The target is UPF0102 protein SAMN02745136_00278, from Bacillota.

Target sequence: MYNKRTIGSEKEQKAAAYLTSAGYRILAANFFTRSGEIDLIAREGEVLVFIEVKYRKDLQSGSPLEAVDSRKIRNICKAARYYMYINHIPEDTPCRFDAVGIVEEEITLIRNAFDAQF

Starting antibody Fv, with heavy (H:) and light (L:) chains each numbered sequentially: VH: EVQLVQSGAEVKKPGESLKISCKGSGYTFTAYYIGWVRQMPGKGLEWMGDIMIYFGYTTYSEKFKVQVTISADKSISTAYLQWSSLKASDTAMYYCARFLFAVTINDKDYFDYWGQGTLVTVSS VL: DIVMTQTPLSLSVTPGQPASISCRSSQSVFKRNGESLLHWYLQKPGQSPQLLIYKASNRASGVPDRFSGSGSGTDFTLKISRVEAEDVGVYYCSQLGKFSVTFGQGTKVEIK

This is the structural model for those sequences.
């Protein structure tokens, strides 16, 4: 294991710990494709949840997910489809897109933060 | 056994179109990306772009994105690199290579198998 | 974009002697699960490139143990403990990131 940590890696670890305490079961982190990336992937009950982790600056600039570029949302959705394909998850599996905001020590979870766009 | 077999050498004139192919066998072709890499005579390797076969999602190098089209026909396990109008400066060896990006446990974010190359010569 | 710079660009080595190739990136190479997505390829004369080292330090199948890779962040090294005649060719480092793939300029290794 690499001993040095990046700011992004530390924030994802905090989000994963928070989500676990909130009843999520973490399946993957830093799922990266050529078309997009997903910070965390989890299950909440039977729902497959794709999670975007955002830090301080985005939360302080107003409505964080209304400012998310539609191209960014499409790229997250492409990565989600790829994840489901390679893990043999049926396309009709219940899915949701959540966001976790981190401002210093404060963590905010927004369930169903945006809709799929393909 | 994994194989990537490319179409044969091409001799073309400037302004002509060209489509070269890369056919995969011995593995689940649709689960992988195919990347295209150019090597000009006596020069190094340049990534041109890639395609995720199952969904057809492409990524292009900024240098090449208006010069070539990358596509695939998954029903025949084949990826393509295409020019609408060749230039003499397109004379090069073109390789296809596969990679598997974003597998969570056993990442294969490298070109593990390469085609034999397709030599394209563009001259009058 | 990440620029990959190899040094030296050419090596002439007496058989049995060690060789070392440096690859430096203009910014940190992307890292997943503690492993840098920095790879080494060998192109022997007249052949396609072939995978040599993946994720900085892992030897590809069939690669002799005289080849080793190391490094992290922006600085990576490929070492050949004892160069043999079959090791002649051009060595490329490469990074594969979310938006691009880049190769170093290549290092030509020859036998004296």
């Amino acid at each position: 294991m690499y001993n040095k940590r990046t700011i992004g890696s530390e924030k994802e670890q905090k989000a994963a710990a928070y989500l676990t305490s909130a009843g999520y079961r973490i399946l993957a982190a830093n799922f990266f494709t050529r078309s997009g990336e997903i910070d965390l992937i989890a299950r909440e009950g039977e729902v497959l949840v794709f999670i975007e982790v955002k830090y301080r600056k985005d939360l302080q600039s107003g409505s964080p997910l209304e400012a998310v570029d539609s191209r960014k949302i499409r790229n997250i959705c492409k990565a989600a489809r790829y994840y489901m394909y390679i893990n043999h998850i049926p396309e009709d599996t219940p899915c949701r897109f959540d966001a976790v905001g981190i401002v210093e020590e404060e963590i905010t979870l927004i369930r169903n933060a945006f809709d799929a766009q393909f | 056994e994994v194989q990537l077999v490319q179409s044969g050498a091409e001799v073309k004139k400037p302004g002509e179109s060209l489509k070269i192919s890369c056919k995969g066998s011995g593995y689940t072709f649709t689960a992988y990306y195919i990347g295209w890499v150019r090597q000009m005579p006596g020069k190094g390797l340049e990534w041109m772009g890639d395609i995720m076969i199952y969904f057809g999602y492409t990524t292009y190098s900024e240098k090449f994105k208006v010069q070539v089209t990358i596509s695939a026909d998954k029903s025949i396990s084949t990826a393509y690199l295409q020019w609408s109008s060749l230039k003499a400066s397109d004379t090069a060896m073109y390789y296809c290579a596969r990679f598997l990006f974003a597998v969570t446990i056993n990442d294969k974010d490298y070109f593990d198998y390469w085609g034999q190359g397709t030599l394209v010569t563009v001259s009058s | 974009d990440i620029v990959m710079t190899q040094t030296p660009l050419s090596l002439s080595v007496t058989p049995g002697q060690p060789a070392s190739i440096s690859c430096r990136s203009s910014q940190s190479v992307f890292k997943r699960n503690g492993e840098s997505l920095l790879h080494w390829y060998l192109q022997k004369p007249g052949q396609s490139p072939q995978l040599l080292i993946y994720k900085a330090s892992n030897r590809a199948s069939g690669v002799p143990d005289r080849f080793s890779g190391s490094g992290s962040g922006t600085d990576f090294t490929l070492k050949i403990s004892r160069v043999e005649a079959e090791d002649v060719g051009v060595y490329y480092c490469s990074q594969l990131g979310k938006f691009s793939v880049t190769f170093g300029q290549g290092t030509k290794v020859e036998i004296k």

All structures and binding effects described here are computed predictions, not measurements.

## Design 1: H:Tyr33, H:Tyr54

If H:Tyr33 to Phe and H:Tyr54 to Asn are tested together, the design should come out behind the reference, the starting Fv. In the reference, H:Tyr33 hydrogen-bonds to the backbone of target Arg34 and lies against target Arg34 and Tyr82, while H:Tyr54 rests on target Tyr85. The variant has no reliable pose, so the missing hydroxyl at H:33 and the missing ring at H:54 are both plausible causes.

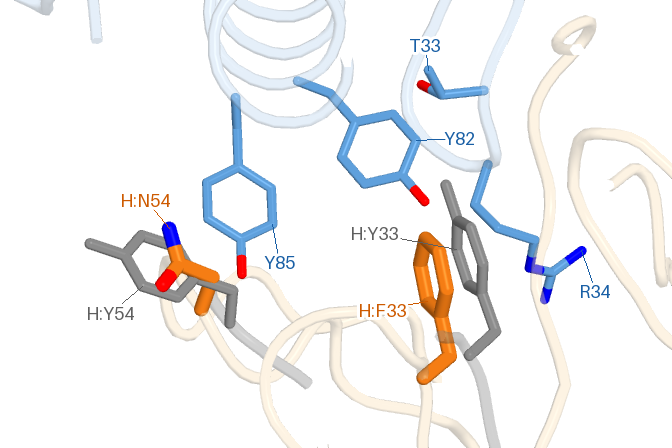
H:Tyr33 to Phe and H:Tyr54 to Asn, with old side chains gray, new ones orange, and target Arg34, Tyr82 and Tyr85 blue. Here and below, any dashes link polar atoms that lie close in one sampled model; a bond that most other predictions lack is treated as absent in the text.

## Design 2: H:Phe55, L:Arg32

After H:Phe55 to Tyr and L:Arg32 to His, the binder is predicted to hold the target more loosely than the reference does. H:Phe55 sits against target Arg81, Tyr82 and Tyr85, while L:Arg32 grazes target Asn30, Phe31 and Phe32. The new side chains cannot be placed with confidence. An added hydroxyl may fit poorly against the target helix, or the arginine may matter more than its faint contacts suggest.

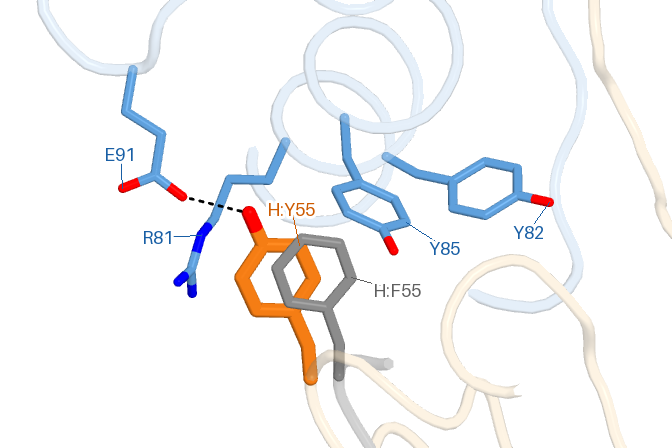
H:Phe55 to Tyr beside target Arg81, Tyr82 and Tyr85.

## Design 3: H:Thr30, L:Lys98

In silico, H:Thr30 to Pro with L:Lys98 to Arg should leave affinity about unchanged. Proline gives up the threonine's hydrogen bond to target Tyr85. Arginine loses the lysine's packing against target Phe32, but keeps the salt bridge to target Glu37 and adds a backbone hydrogen bond with target Arg34. Either positive side chain seems to suit Glu37. Neither edit is kept.

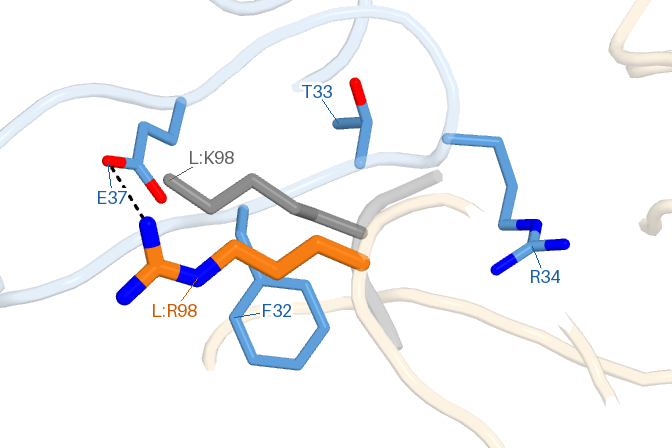
L:Lys98 to Arg beside target Phe32, Arg34 and Glu37.

## Design 4: H:Ala102, L:Arg32

Put simply, H:Ala102 to Ile with L:Arg32 to Tyr is expected to make the binder stick less tightly. The alanine's methyl group fits against target Phe31 and Tyr82, and no dependable pose shows how isoleucine would sit there. Crowding is possible, but so is a cost from removing the charge of L:Arg32.

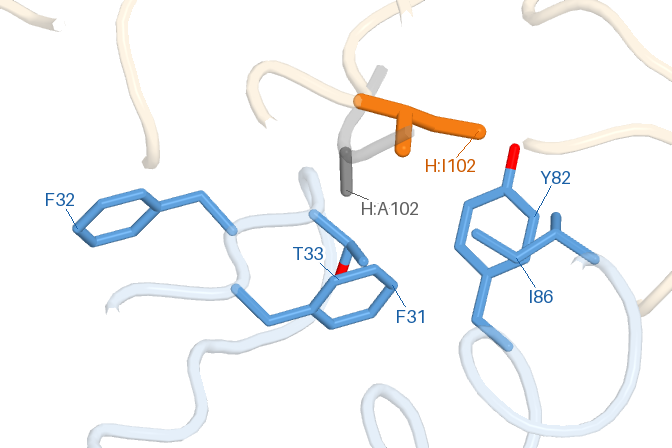
H:Ala102 to Ile beside target Phe31, Tyr82 and Ile86.

## Design 5: H:Thr30, H:Thr59, L:Arg32

If H:Thr30 to Trp, H:Thr59 to Glu and L:Arg32 to Gln are made, the binder is predicted to bind far worse. In the reference, H:Thr30 hydrogen-bonds to target Tyr85, and H:Thr59 to the backbone of target Arg34. Glutamate cannot donate a hydrogen bond as threonine does, tryptophan adds much bulk, and glutamine removes a charge. With no trustworthy pose, the cause stays open.

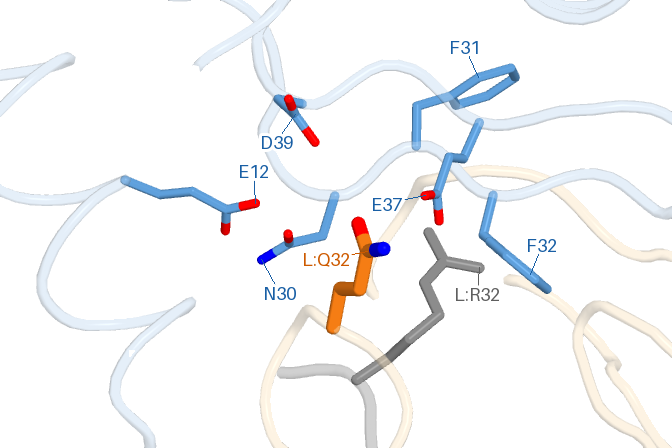
L:Arg32 to Gln, laid onto the reference pose, near target Asn30, Phe31 and Phe32.

## Design 6: H:Asp50, H:Phe101, L:Phe30

As for H:Asp50 to Leu, H:Phe101 to Leu and L:Phe30 to Tyr, modelled binding is far looser. H:Asp50 forms a salt bridge with target Arg34, H:Phe101 covers target Phe32, Thr33 and Arg34, and L:Phe30 also meets target Phe32. The variant's contacts are uncertain, but removing both a countercharge and an aromatic ring probably undermines the hold on this target loop.

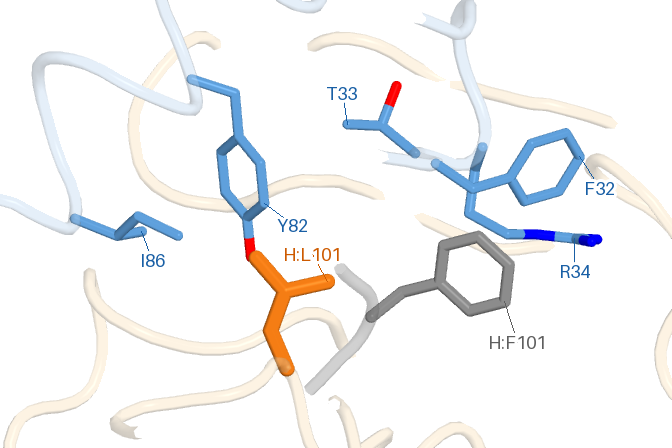
H:Phe101 to Leu, laid onto the reference pose, near target Phe32, Thr33 and Arg34.

## Design 7: H:Asp50, H:Phe55

If H:Asp50 to Glu and H:Phe55 to Tyr are tested, the design should come out far behind the reference. No reliable pose emerges. Design 2 shares the tyrosine and falls less, which casts suspicion on the glutamate without isolating it. The salt bridge to target Arg34 may need aspartate's shorter reach as well as its charge.

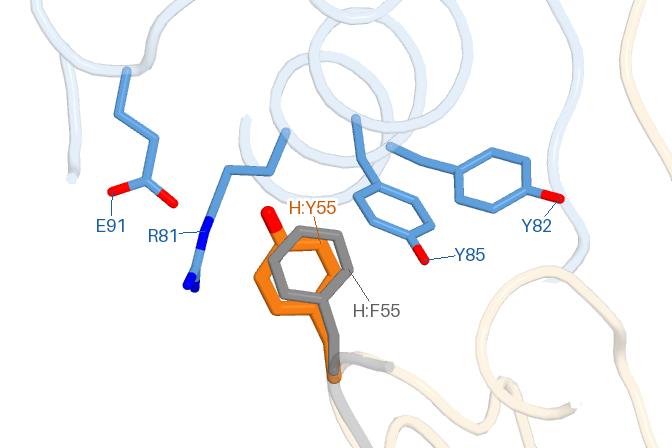
H:Phe55 to Tyr with target Arg81, Tyr82, Tyr85 and Glu91.

## Design 8: H:Tyr33, H:Phe55

After H:Tyr33 to Trp and H:Phe55 to Asp, the binder is expected to hold on far more loosely. Tryptophan replaces the hydroxyl-bearing ring that bonds to the backbone of target Arg34 with a larger one. Aspartate removes the aromatic surface facing target Arg81, Tyr82 and Tyr85. Either could be costly, and the pose is too uncertain to separate them.

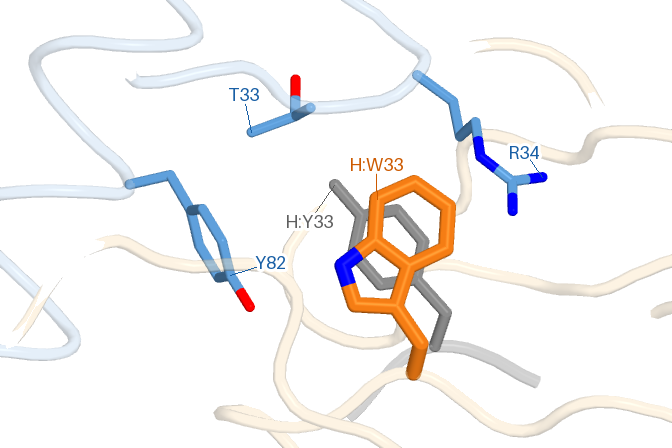
H:Tyr33 to Trp beside target Thr33, Arg34 and Tyr82.

## Design 9: H:Ala102, L:Gly34

In silico, H:Ala102 to Val with L:Gly34 to Met should not noticeably alter affinity. Valine keeps the contact with target Tyr82 and trades target Phe31 for Ile86, apparently an even hydrophobic exchange. L:34 has no lasting target contact as either residue. The starting Fv remains the reference.

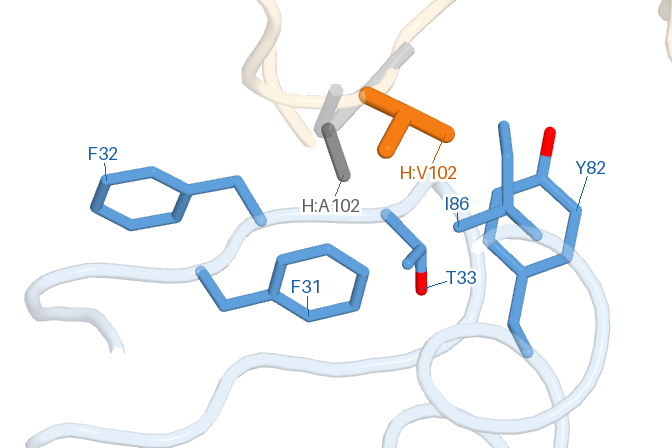
H:Ala102 to Val beside target Phe31, Tyr82 and Ile86.

## Design 10: H:Tyr57, H:Val103, H:Tyr110

Together, H:Tyr57 to Asp, H:Val103 to Thr and H:Tyr110 to Asp are predicted to make the binder stick more tightly. H:Tyr57 lies against target Ser35 and Lys78 and hydrogen-bonds to target Arg81. Aspartate instead hydrogen-bonds to Ser35 and forms a salt bridge with Lys78. H:Thr103 newly brushes target Phe31, Tyr83, Ile86 and Asn87, while H:110 makes no steady contact before or after.

Nearby, H:Met52 and H:Phe55 leave target Tyr85 and pick up target Thr33 and Lys78, respectively. H:Tyr54 gains target Tyr82, and H:Thr59 loses its hydrogen bond. The new charge pair is the likeliest explanation, though no edit is isolated. All three carry forward into the new reference.

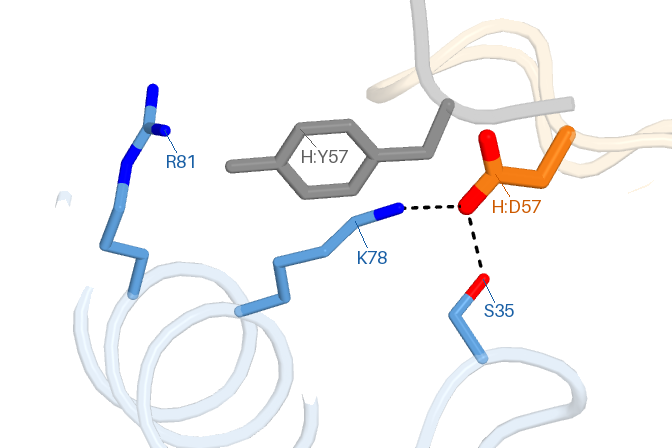
H:Tyr57 to Asp beside target Ser35, Lys78 and Arg81.

## Design 11: H:Ala102, H:Thr104

If H:Ala102 to Leu and H:Thr104 to Gly are made, the binder is expected to bind about equally well. Alanine now only skims target Phe31 and Ile86, and leucine skims Phe31 alone. Glycine loses the threonine's packing against target Ile86, while L:Arg32 settles against target Asn30, perhaps compensating. The reference stays.

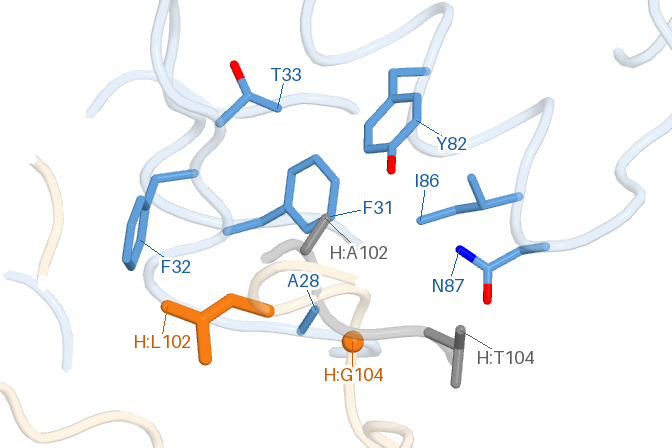
H:Ala102 to Leu and H:Thr104 to Gly near target Phe31, Tyr82 and Ile86.

## Design 12: H:Thr28, H:Asn106

As for H:Thr28 to Asp with H:Asn106 to Ser, computed binding is tighter. Threonine hardly reaches target Tyr85, whereas aspartate lies against it and forms a hydrogen bond, as H:Thr30 loses its own bond to that residue. H:Ser106 gains a faint contact with target Asn87. A carboxylate is a good acceptor for a tyrosine hydroxyl, which may explain the gain, although the serine could contribute. Both edits join the reference.

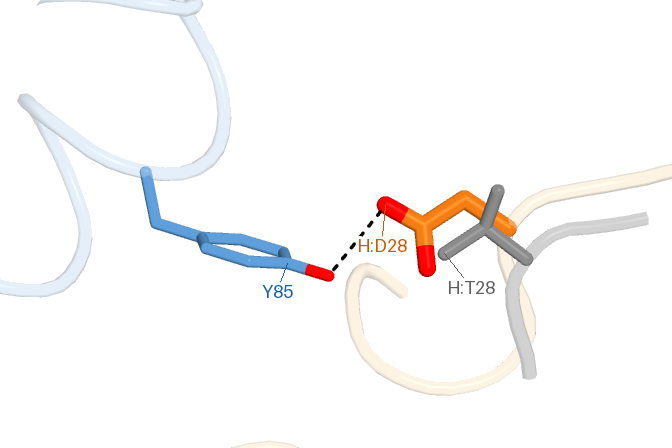
H:Thr28 to Asp beside target Tyr85.

## Design 13: H:Met52, L:Lys31

In silico, H:Met52 to Ile with L:Lys31 to Asp should leave affinity much as it is. Isoleucine keeps target Tyr82 but loses target Thr33, and L:31 has no steady contact with either charge. The pose shifts: H:Tyr54, H:Phe55 and H:Thr103 gain packing against target Arg81, Tyr82 and Phe31, respectively, while L:Phe30 leaves target Phe32. These changes seem to cancel, and neither edit is kept.

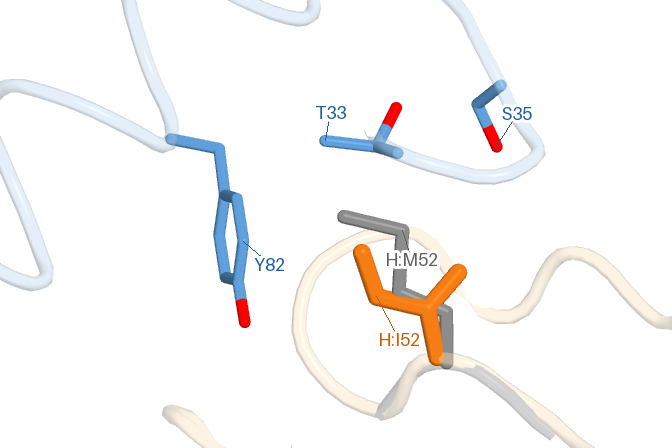
H:Met52 to Ile beside target Thr33, Ser35 and Tyr82.

## Design 14: H:Ala102, L:Lys31

Put simply, H:Ala102 to Ile with L:Lys31 to Trp is predicted to leave the binder sticking about as before. Alanine rests against target Phe31 in this reference, but neither new side chain makes a lasting contact. L:Arg32 gains packing against target Asn30. Isoleucine's tolerance here points toward the L:Arg32 edit as the problem in design 4, though the backgrounds differ. The reference is unchanged.

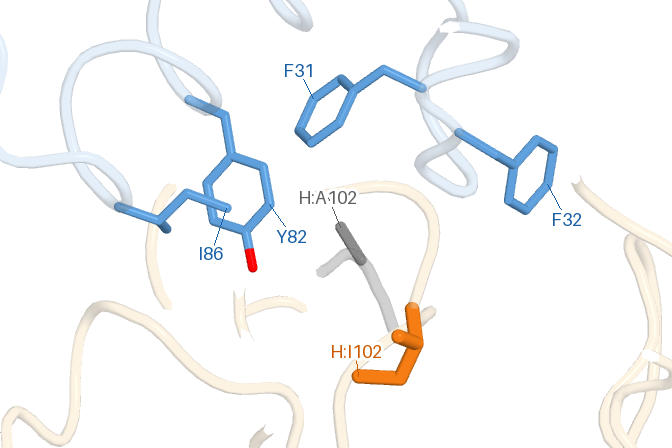
H:Ala102 to Ile with target Phe31, Phe32, Tyr82 and Ile86.

## Design 15: H:Met52, H:Tyr54, L:Phe30

If H:Met52 to Phe, H:Tyr54 to Glu and L:Phe30 to Tyr are made, the binder is predicted to bind far worse. H:Phe52 keeps target Tyr82 and swaps target Thr33 for Tyr85. H:Glu54 loses Tyr82 but hydrogen-bonds to Tyr85, and L:Tyr30 still meets target Phe32.

Elsewhere, H:Asp28 loses its hold on target Tyr85, and H:Ala31 loses its backbone hydrogen bond to target Tyr82. H:Thr30 regains its bond to Tyr85 and H:Phe55 meets both tyrosines, apparently without making up the loss. Rearrangement along this helix may be the cause, but no single edit can be blamed. None is kept.

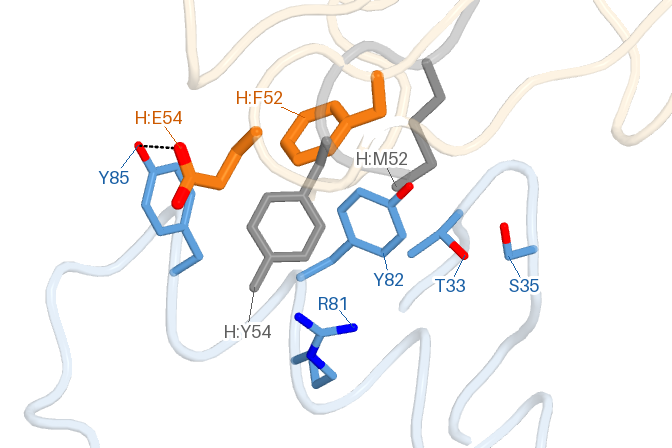
H:Met52 to Phe and H:Tyr54 to Glu near target Thr33, Tyr82 and Tyr85.

## The best design and what the predictions favor

Design 12 is the best overall, carrying H:Thr28 to Asp, H:Tyr57 to Asp, H:Val103 to Thr, H:Asn106 to Ser and H:Tyr110 to Asp. It is predicted to bind far better than the starting Fv, with moderate confidence in the modelled interface.

Final sequence: VH: EVQLVQSGAEVKKPGESLKISCKGSGYDFTAYYIGWVRQMPGKGLEWMGDIMIYFGDTTYSEKFKVQVTISADKSISTAYLQWSSLKASDTAMYYCARFLFATTISDKDDFDYWGQGTLVTVSS VL: DIVMTQTPLSLSVTPGQPASISCRSSQSVFKRNGESLLHWYLQKPGQSPQLLIYKASNRASGVPDRFSGSGSGTDFTLKISRVEAEDVGVYYCSQLGKFSVTFGQGTKVEIK

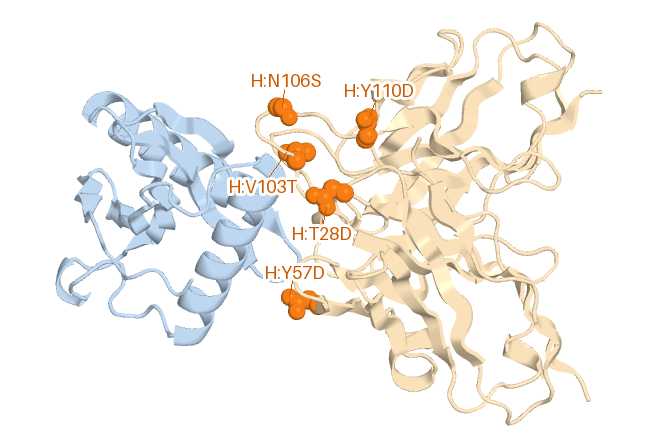
The final complex, with the target pale blue, the binder pale orange and side chains that differ from the start as orange spheres.

On the target segment from Phe31 to Glu37, the predictions favor surrounding Arg34 with a short acid at H:50, a hydrogen-bonding tyrosine at H:33 and an aromatic ring at H:101. They also favor phenylalanine at L:30 against target Phe32, and lysine or arginine at L:98 opposite target Glu37.

Along the target helix, they favor aspartate at H:57 for target Lys78 and nearby Ser35, and aspartate at H:28 for target Tyr85, although each arrives with other edits. Between these, target Arg81, Tyr82 and Tyr85 suit methionine or isoleucine at H:52, aromatic rings at H:54 and H:55, and the backbone hydrogen bond from H:Ala31.

Extra bulk at H:102 brings no predicted gain, nor do the edits at L:31 and L:34. Every design that alters H:Tyr33, H:Asp50, H:Tyr54, H:Phe55, H:Thr59, H:Phe101, L:Phe30 or L:Arg32 falls behind. Those edits always come in combination, so the predictions favor leaving these residues alone without showing that each is essential.